# Designing a minibinder against a Xanthomonas pyocin immunity protein

Target, pyocin immunity protein from Xanthomonas: MNILDSLISMLGQEEQVVTNIFGEDFISGSGVSRDVGPLGDRVYYSLVNDGIELIFSDNRLAQITLHIKPGDDFRSYDGNLPAGLSNEMYFDEVVGLLGSPDVSGGGNDDPLLGCIYPWIKYENMCPKIHIEMGFKGGIERISLS

Starting binder: MKKFNLKRFIRQNFDDFIDENGKIDLESLEELLAYLEENYGDDPNAKEAIEELKAAIEAMKAQ

Predicted structure:
């Protein structure tokens, strides 16, 4: 089982369960940030060298983010992509593979964030898949929840 | 607290701040500002983020 399949199988699991399975060597290479704020208790594991971010909400793994392109100090994720996606796909190829998205947005300017990339979301898949597309239409980030 | 990076925080929590039209939700920014002011108003590591939030909220209200 590859690392992505293992992480997906742990969605909804408690933080301690996830860290115990992956071991201290894997986790110790990450930056850990803990917030108690308007979004509730959030813990962020930034596996910057792997291009993977793990987000725990209320002590459970809620989201896995794969940085397909480097950004926010993350290197590119270099493993297999979920659901048969490939890092060379553009929007039409993603839609051809996964079908019409359930929700989409972005492709606009924002006073704070600047240009928000076009994004699509598949809410009826397990895990749910959120894809941000770049200006040239390639895949930038994939988030699984 | 560590220096708070506002833009990174929002992008880490995309679904909580970006609506189905791809725009930042003003109400969510106002809640974050209220939270930061109440809990970290005197913390120098939150000061820049508070100023950025206030500026962004003002700009969004002016649209």
């Amino acid at each position: 089982m590859n690392i992505l399949d293992s992480l997906i199988s742990m969605l909804g699991q408690e933080e301690q369960v996830v860290t115990n399975i992956f071991g201290e060597d894997f986790i110790s290479g990450s930056g850990v940030s803990r917030d108690v704020g308007p979004l509730g208790d959030r813990v962020y594991y930034s596996l910057v060298n792997d291009g993977i971010e793990l987000i725990f909400s209320d002590n459970r793994l809620a989201q896995i983010t794969l940085h397909i392109k480097p950004g926010d100090d993350f290197r590119s994720y270099d493993g297999n992509l979920p659901a048969g996606l490939s890092n060379e796909m553009y929007f039409d190829e993603v839609v051809g593979l996964l079908g019409s998205p359930d929700v989409s947005g972005g492709g606009n300017d924002d006073p704070l964030l600047g240009c928000i990339y076009p994004w699509i979301k598949y809410e009826n898949m397990c895990p749910k898949i959120h894809i941000e597309m770049g200006f040239k239409g390639g895949i930038e980030r994939i988030s699984l929840s | 607290m560590k220096k708070f990076n506002l833009k990174r925080f929002i992008r880490q929590n995309f679904d909580d701040f970006i609506d189905e039209n791809g725009k930042i939700d003003l109400e969510s920014l106002e809640e974050l500002l209220a939270y930061l002011e109440e809990n970290y108003g005197d913390d120098p590591n939150a000061k820049e983020a508070i100023e950025e939030l206030k500026a962004a909220i003002e700009a969004m209200k002016a649209q």

All structures and outcomes here are computed predictions, untested by experiment.

## Helix 1 and the adjoining loop

The first mutant combines Arg8Lys and Phe14Leu in helix 1 with Ile24Met in the following loop. Arg8 grazes the target around Asp72, Phe14 packs against target Ile116, Trp119 and His130, and Ile24 against target Asp110, Leu112 and Leu113. Predicted binding is weaker, so the starting design remains the parent, the best design so far. No reliable pose emerges to explain why.

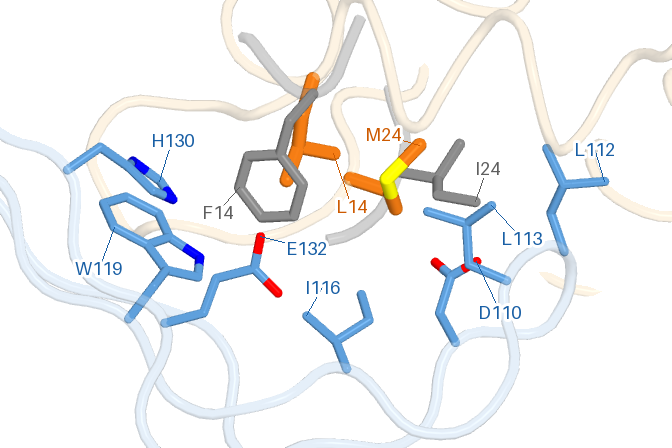
Ile24Met and Phe14Leu near target Leu112, Trp119 and His130, with old side chains gray, new ones orange and target residues blue. These views use one predicted model apiece and draw its polar contacts as dashes; the description keeps to bonds found in a majority of the models.

The next mutant pairs Arg8Lys with Gln12Ser. Gln12 rests on target Tyr44 and hydrogen-bonds to target Glu53. Predicted binding is essentially unchanged, and the parent stays. Lys8 meets target Asp72, while Ser12 keeps the Glu53 bond and bonds through its backbone to target Gln63, suggesting that a small polar residue suffices.

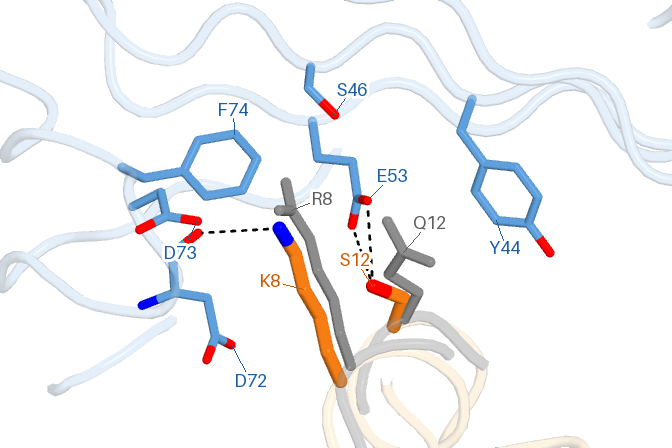
Gln12Ser and Arg8Lys with target Tyr44, Glu53 and Asp72.

Arg8Lys now joins two loop substitutions, Ile18Tyr and Glu20Asp, where both old residues only brush the target around Trp119. The combination is expected to help and becomes the parent. The pose shifts, and Tyr18 packs against target Trp119 while hydrogen-bonding to target Asp110. A ring tipped with a hydroxyl plausibly suits this mixed surface, though its effect is not isolated.

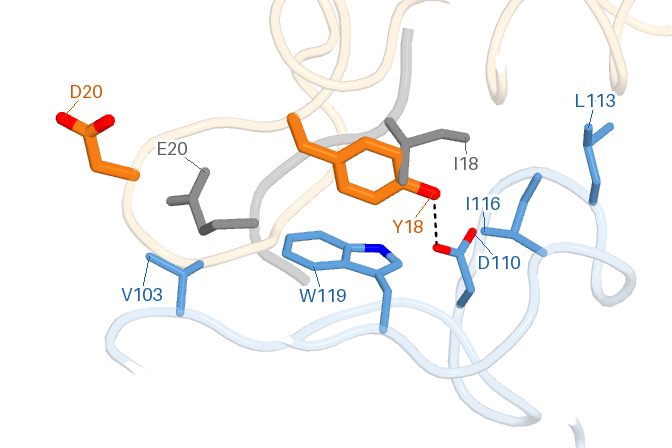
Ile18Tyr and Glu20Asp with target Val103, Asp110 and Trp119.

## The binding face of helix 1

Gln12Asn and Asn13Asp alter neighbors that hydrogen-bond to the target, Gln12 to Glu53 and Asn13 to Arg42 and Tyr44. Predicted binding is far weaker, with no dependable pose. Aspartate lacks asparagine's side-chain hydrogen-bond donor, which may disrupt this network.

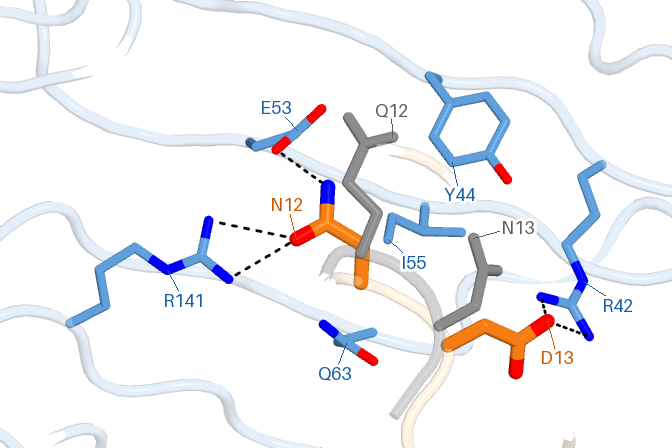
Gln12Asn and Asn13Asp with target Arg42, Tyr44 and Glu53.

Phe14Leu and Ile24Met return alongside Asp15Gln. Phe14 lies against target Ile116, Trp119, His130 and Glu132, Asp15 forms a salt bridge with target Lys121, and Ile24 touches target Leu112. The set is predicted to strengthen binding and is carried forward. Gln15 hydrogen-bonds to target Lys121 and packs against it and His130, while Leu14 and Met24 make less contact than their predecessors. Since those two also appear in the first mutant, Gln15 or the altered loop probably makes the difference.

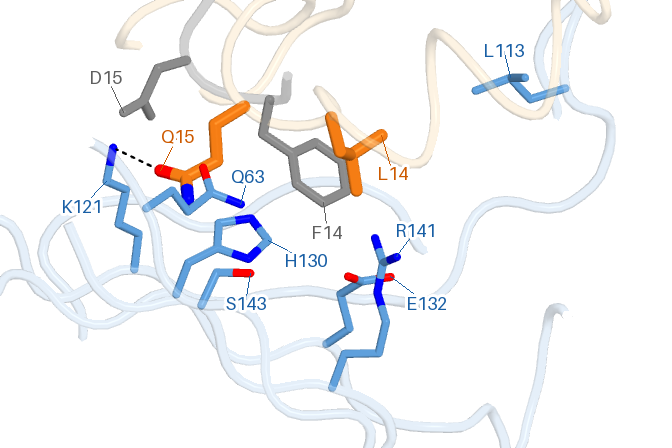
Phe14Leu and Asp15Gln with target Lys121, His130 and Glu132.

Gln12Ser is tried with Phe17Tyr and Asn21Asp. Gln12 bonds to target Glu53, Phe17 leans on target Leu39, and loop residue Asn21 skims target Val103 and Ser104. Together they are expected to hurt badly. The binder cannot be placed with confidence, leaving the cause unclear.

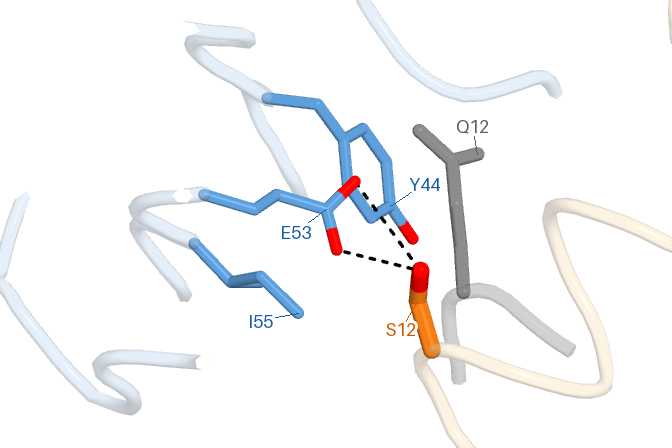
Gln12Ser with target Tyr44, Glu53 and Ile55.

Gln12Ser and Phe17Tyr next accompany Ile10Val, which shortens a side chain lying on target Leu112 and Leu113. Predicted binding is much weaker. Val10 still reaches both leucines, but the pose shifts and binder residues 9, 13 and 17 loosen from target Leu39, a possible source of the loss.

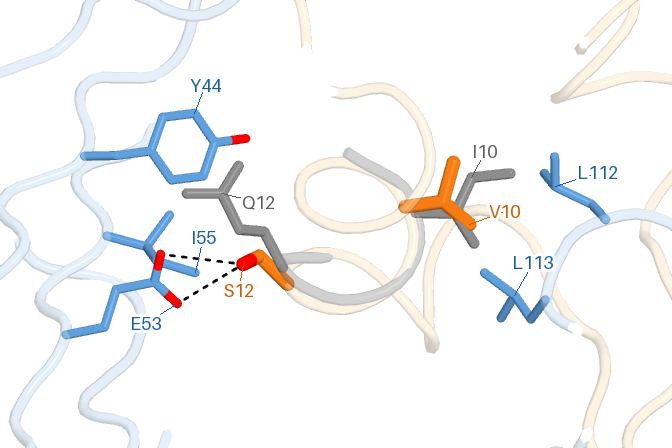
Gln12Ser and Ile10Val with target Glu53, Leu112 and Leu113.

Phe9Asp, Ile10Leu and Asn13His come together. Phe9 covers target Leu39, Ile10 the target's Leu112 and Leu113, and Asn13 bonds to target Arg42 and Tyr44. This mutant is predicted to weaken binding greatly and yields no trustworthy pose. A charge beside leucine and a ring in the polar network could each be costly.

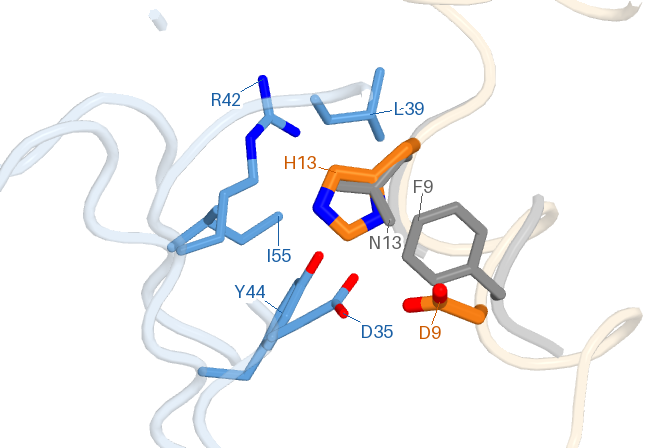
Phe9Asp and Asn13His, laid onto the parent's pose, with target Leu39, Arg42 and Tyr44.

Lys7Tyr and Arg11Lys are combined with Glu52Gly in helix 3. Lys7 touches target Leu113, Arg11 hydrogen-bonds to that leucine's backbone, and Glu52 grazes target Leu112. The set is expected to hurt considerably. Tyr7 reaches target Cys115 and Ile116, and Lys11 forms a salt bridge with target Asp72 but sits near target Arg141. That repulsion, the lost Leu113 bond or a helix loosened by glycine may outweigh the new contacts.

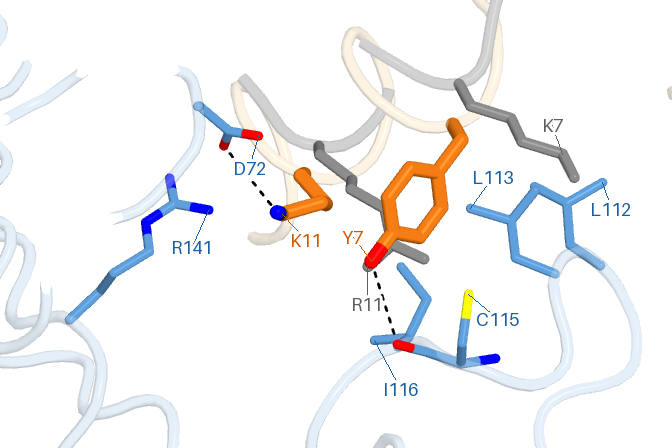
Arg11Lys and Lys7Tyr with target Asp72, Leu113, Cys115 and Arg141.

Gln12Ser, facing target Tyr44 and Glu53, is now paired with Leu29Ala, which trims a helix 2 residue touching target Leu112. Predicted binding is stronger, and both enter the parent. Ser12 keeps both partners, while Ala29 has no lasting target contact. Binder Lys2 gains a salt bridge to target Asp35, and binder Lys7 reaches target Leu112. The smaller side chains may let the binder settle differently.

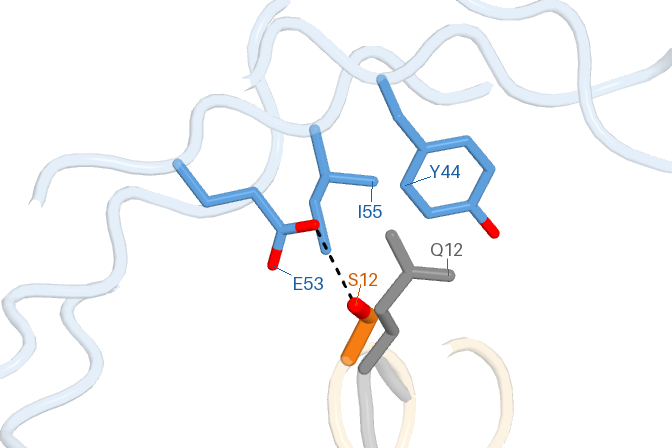
Gln12Ser beside target Tyr44, Glu53 and Ile55.

Ile10Val comes with Asp19Asn. Ile10 sits on target Leu112 and Leu113, and loop residue Asp19 brushes target Trp119. The pair is predicted to weaken binding. Both new residues keep the same partners, so their contacts explain little, although valine may fill the space less snugly.

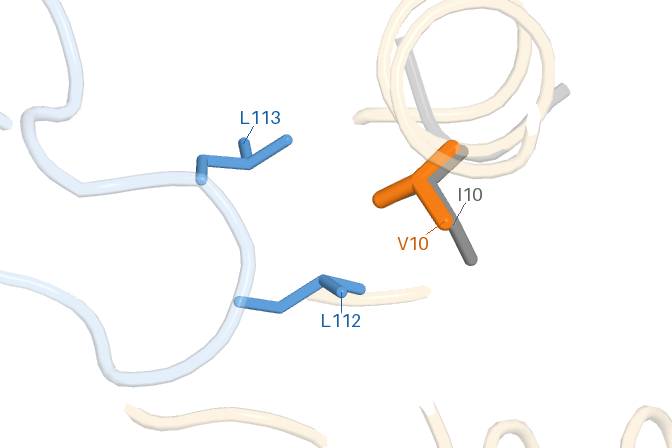
Ile10Val with target Leu112 and Leu113.

Phe9Arg, Asn13Gln and Gln15Met follow. Phe9 now rests on target Pro38 and Tyr44, Asn13 bonds to target Arg42 and Tyr44, and Gln15 to target Lys121. Predicted binding is far weaker, without a credible pose. Lost aromatic packing, an overlong amide and methionine's inability to replace the Lys121 bond are all possible causes.

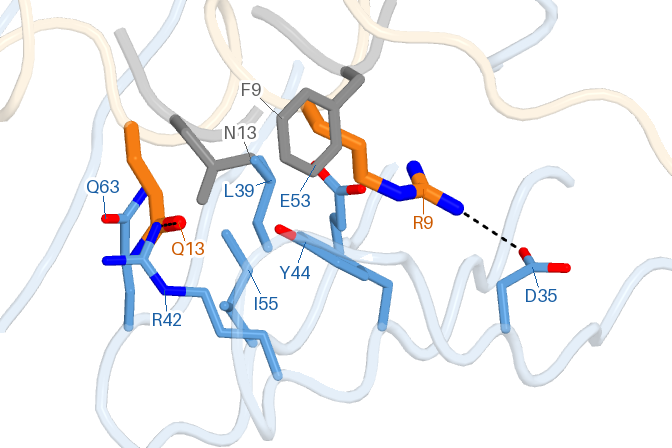
Asn13Gln and Phe9Arg with target Leu39, Arg42 and Tyr44.

## Helix 2 and the target's Pro38–Leu39 loop

Phe17Tyr joins Ser28Lys and Tyr35His in helix 2. Phe17 and Ser28 have no persistent target contact in this parent, while Tyr35 packs against target Pro38 and Leu39 and hydrogen-bonds to the Pro38 backbone. The trio is expected to help and becomes the parent. His35 preserves that bond, Tyr17 grazes target Leu39, and Lys28 stays off the interface. Binder Leu32 gains contact with target Leu39, perhaps because the smaller ring makes room.

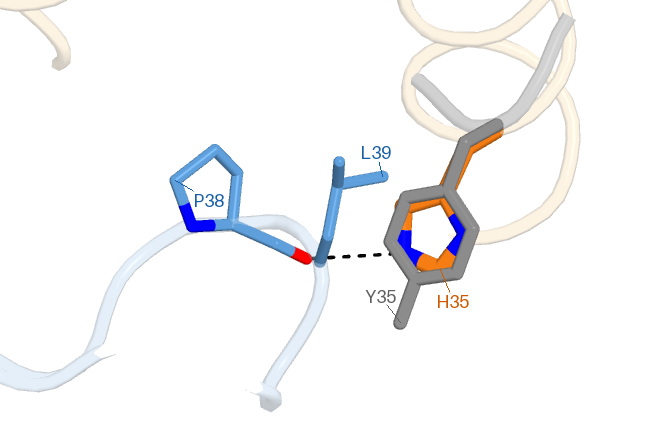
Tyr35His with target Pro38 and Leu39.

## Packing along the binder's loop and helices

Leu14Ile, Tyr18Leu and Asp19Ser are tried together. Leu14 and Asp19 touch the target only lightly, whereas Tyr18 bonds to target Asp110 and lies against target Leu113 and Ile116. Predicted binding is weaker. Leu18 packs against target Ile116 and Trp119 but has no hydroxyl for Asp110, and binder Gly22 loses its backbone bond to target Asn108. These missing bonds probably contribute.

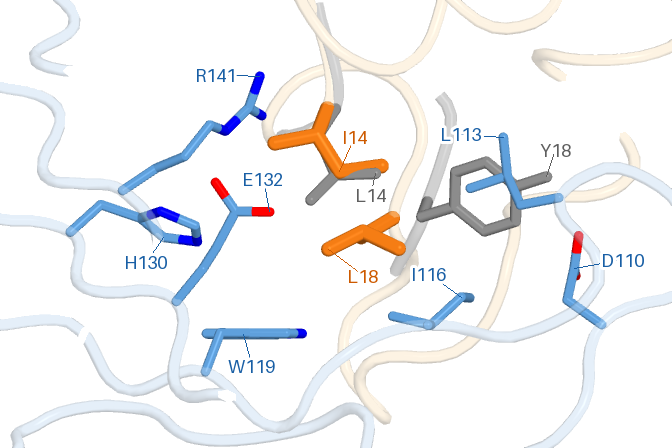
Tyr18Leu and Leu14Ile with target Asp110, Ile116, Trp119 and His130.

Phe9Met, Leu32Val and His35Val come next. Phe9 contacts target Pro38 and Tyr44, Leu32 and His35 contact target Leu39, and His35 bonds to the Pro38 backbone. The mutant is predicted to weaken binding sharply. All three new side chains still touch the target, but the Pro38 bond disappears, and binder Leu6 and Ile10 leave target Leu112. Hydrophobic character alone seems insufficient here.

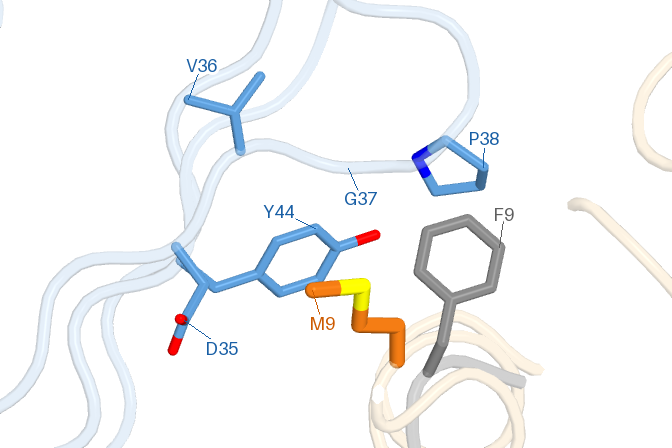
Phe9Met with target Gly37, Pro38 and Tyr44.

Tyr18Ile, Asp20Tyr and Asn21Pro all fall in the loop. Tyr18 bonds to target Asp110, Asp20 rests on target Val103 and Trp119, and Asn21 skims target Asn108. They are expected to hurt severely, and the pose is uncertain. Besides the lost hydroxyl, added bulk and a rigid proline may distort the loop.

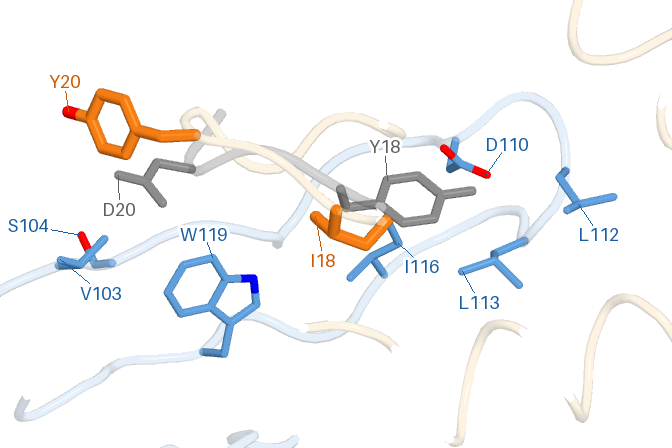
Tyr18Ile and Asp20Tyr with target Val103, Asp110 and Trp119.

## The polar stretch of helix 1

Gln15Asp and Tyr18Ile restore starting residues at positions bonded to target Lys121 and Asp110, while Asp16Ser removes the charge paired with target Arg42. Predicted binding is much weaker, and no convincing pose is found. Disturbing these polar links at once is a likely reason.

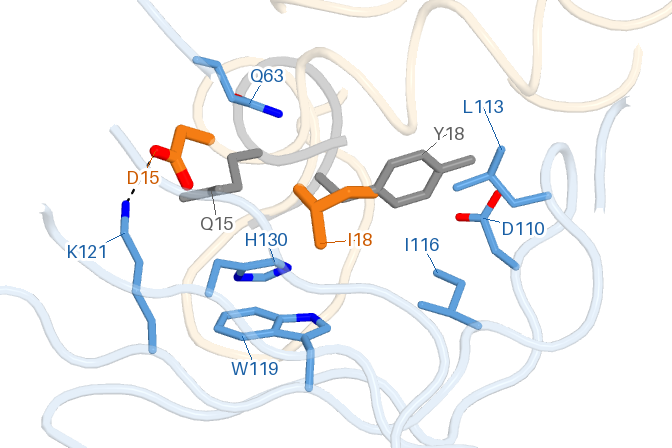
Tyr18Ile and Gln15Asp with target Asp110, Lys121 and His130.

Asn13Val, Leu14Arg and Tyr17Leu replace the amide bonded to target Arg42 and Tyr44, a leucine skimming the target around His130 and Arg141, and a ring grazing target Leu39. The set is predicted to weaken binding greatly, with no reliable placement. Valine's side chain cannot hydrogen-bond, and arginine may be crowded or repelled.

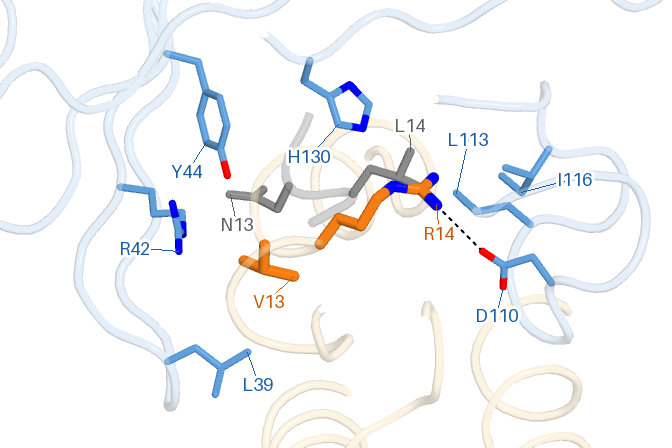
Asn13Val and Leu14Arg with target Arg42, Tyr44 and His130.

Asn13Arg and Leu14Ala change the same amide and leucine. These too are expected to hurt badly, and the pose is unresolved. Arg13 would plausibly repel target Arg42, while alanine may leave a gap.

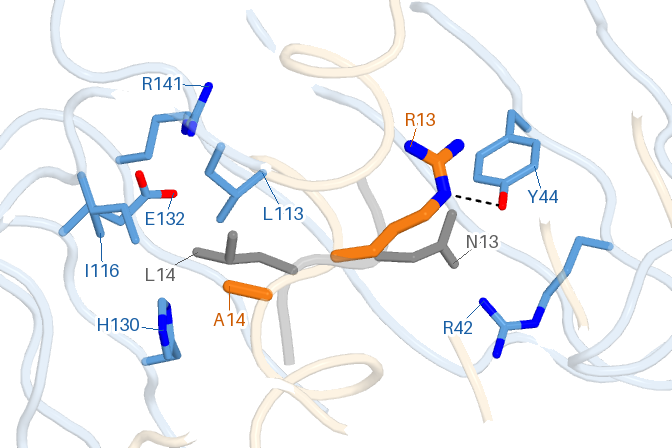
Asn13Arg and Leu14Ala with target Arg42, Tyr44 and His130.

## The whole interface

The best design is the parent formed by Phe17Tyr, Ser28Lys and Tyr35His. It also carries Arg8Lys, Gln12Ser, Phe14Leu, Asp15Gln, Ile18Tyr, Glu20Asp, Ile24Met and Leu29Ala. Its predicted binding is far stronger than the starting design's, and its interface is modelled with confidence.

Final binder: MKKFNLKKFIRSNLQDYYDDNGKMDLEKAEELLAHLEENYGDDPNAKEAIEELKAAIEAMKAQ

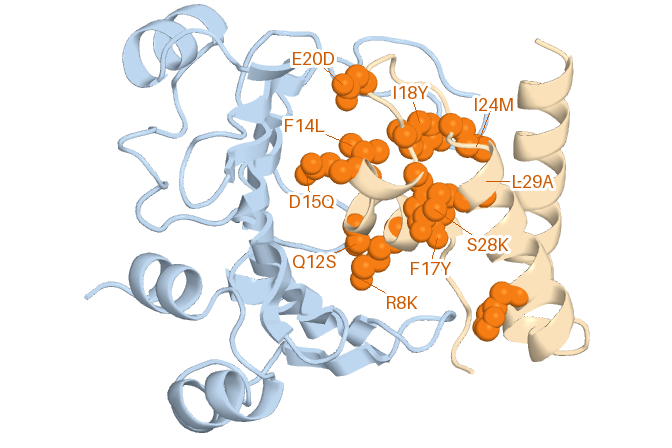
The final complex, with the target pale blue, the binder pale orange and side chains that differ from the start as orange spheres.

The predictions favor a helix that offers polar side chains to the target's strands: serine or glutamine at binder position 12 for target Glu53, Asn13 for target Arg42 and Tyr44, Gln15 for target Lys121, and Asp16 for target Arg42.

Around that center, they favor well-fitted packing against the target's loops. Binder Leu6 and Ile10 cover target Leu112, Phe9 meets target Pro38, and Leu32 meets target Leu39. Rings that also hydrogen-bond suit the flanks, with Tyr18 reaching target Asp110 and His35 the target's Pro38 backbone.

The predictions argue against replacing binder Phe9, Ile10, Asn13 or Tyr18, especially by charging position 9 or 13 or making position 18 aliphatic. Every mutant that replaces one of them has weaker predicted binding, although each also carries other substitutions. Context matters too, since Gln12Ser, Phe14Leu, Phe17Tyr and Ile24Met each appear in both favored and disfavored mutants.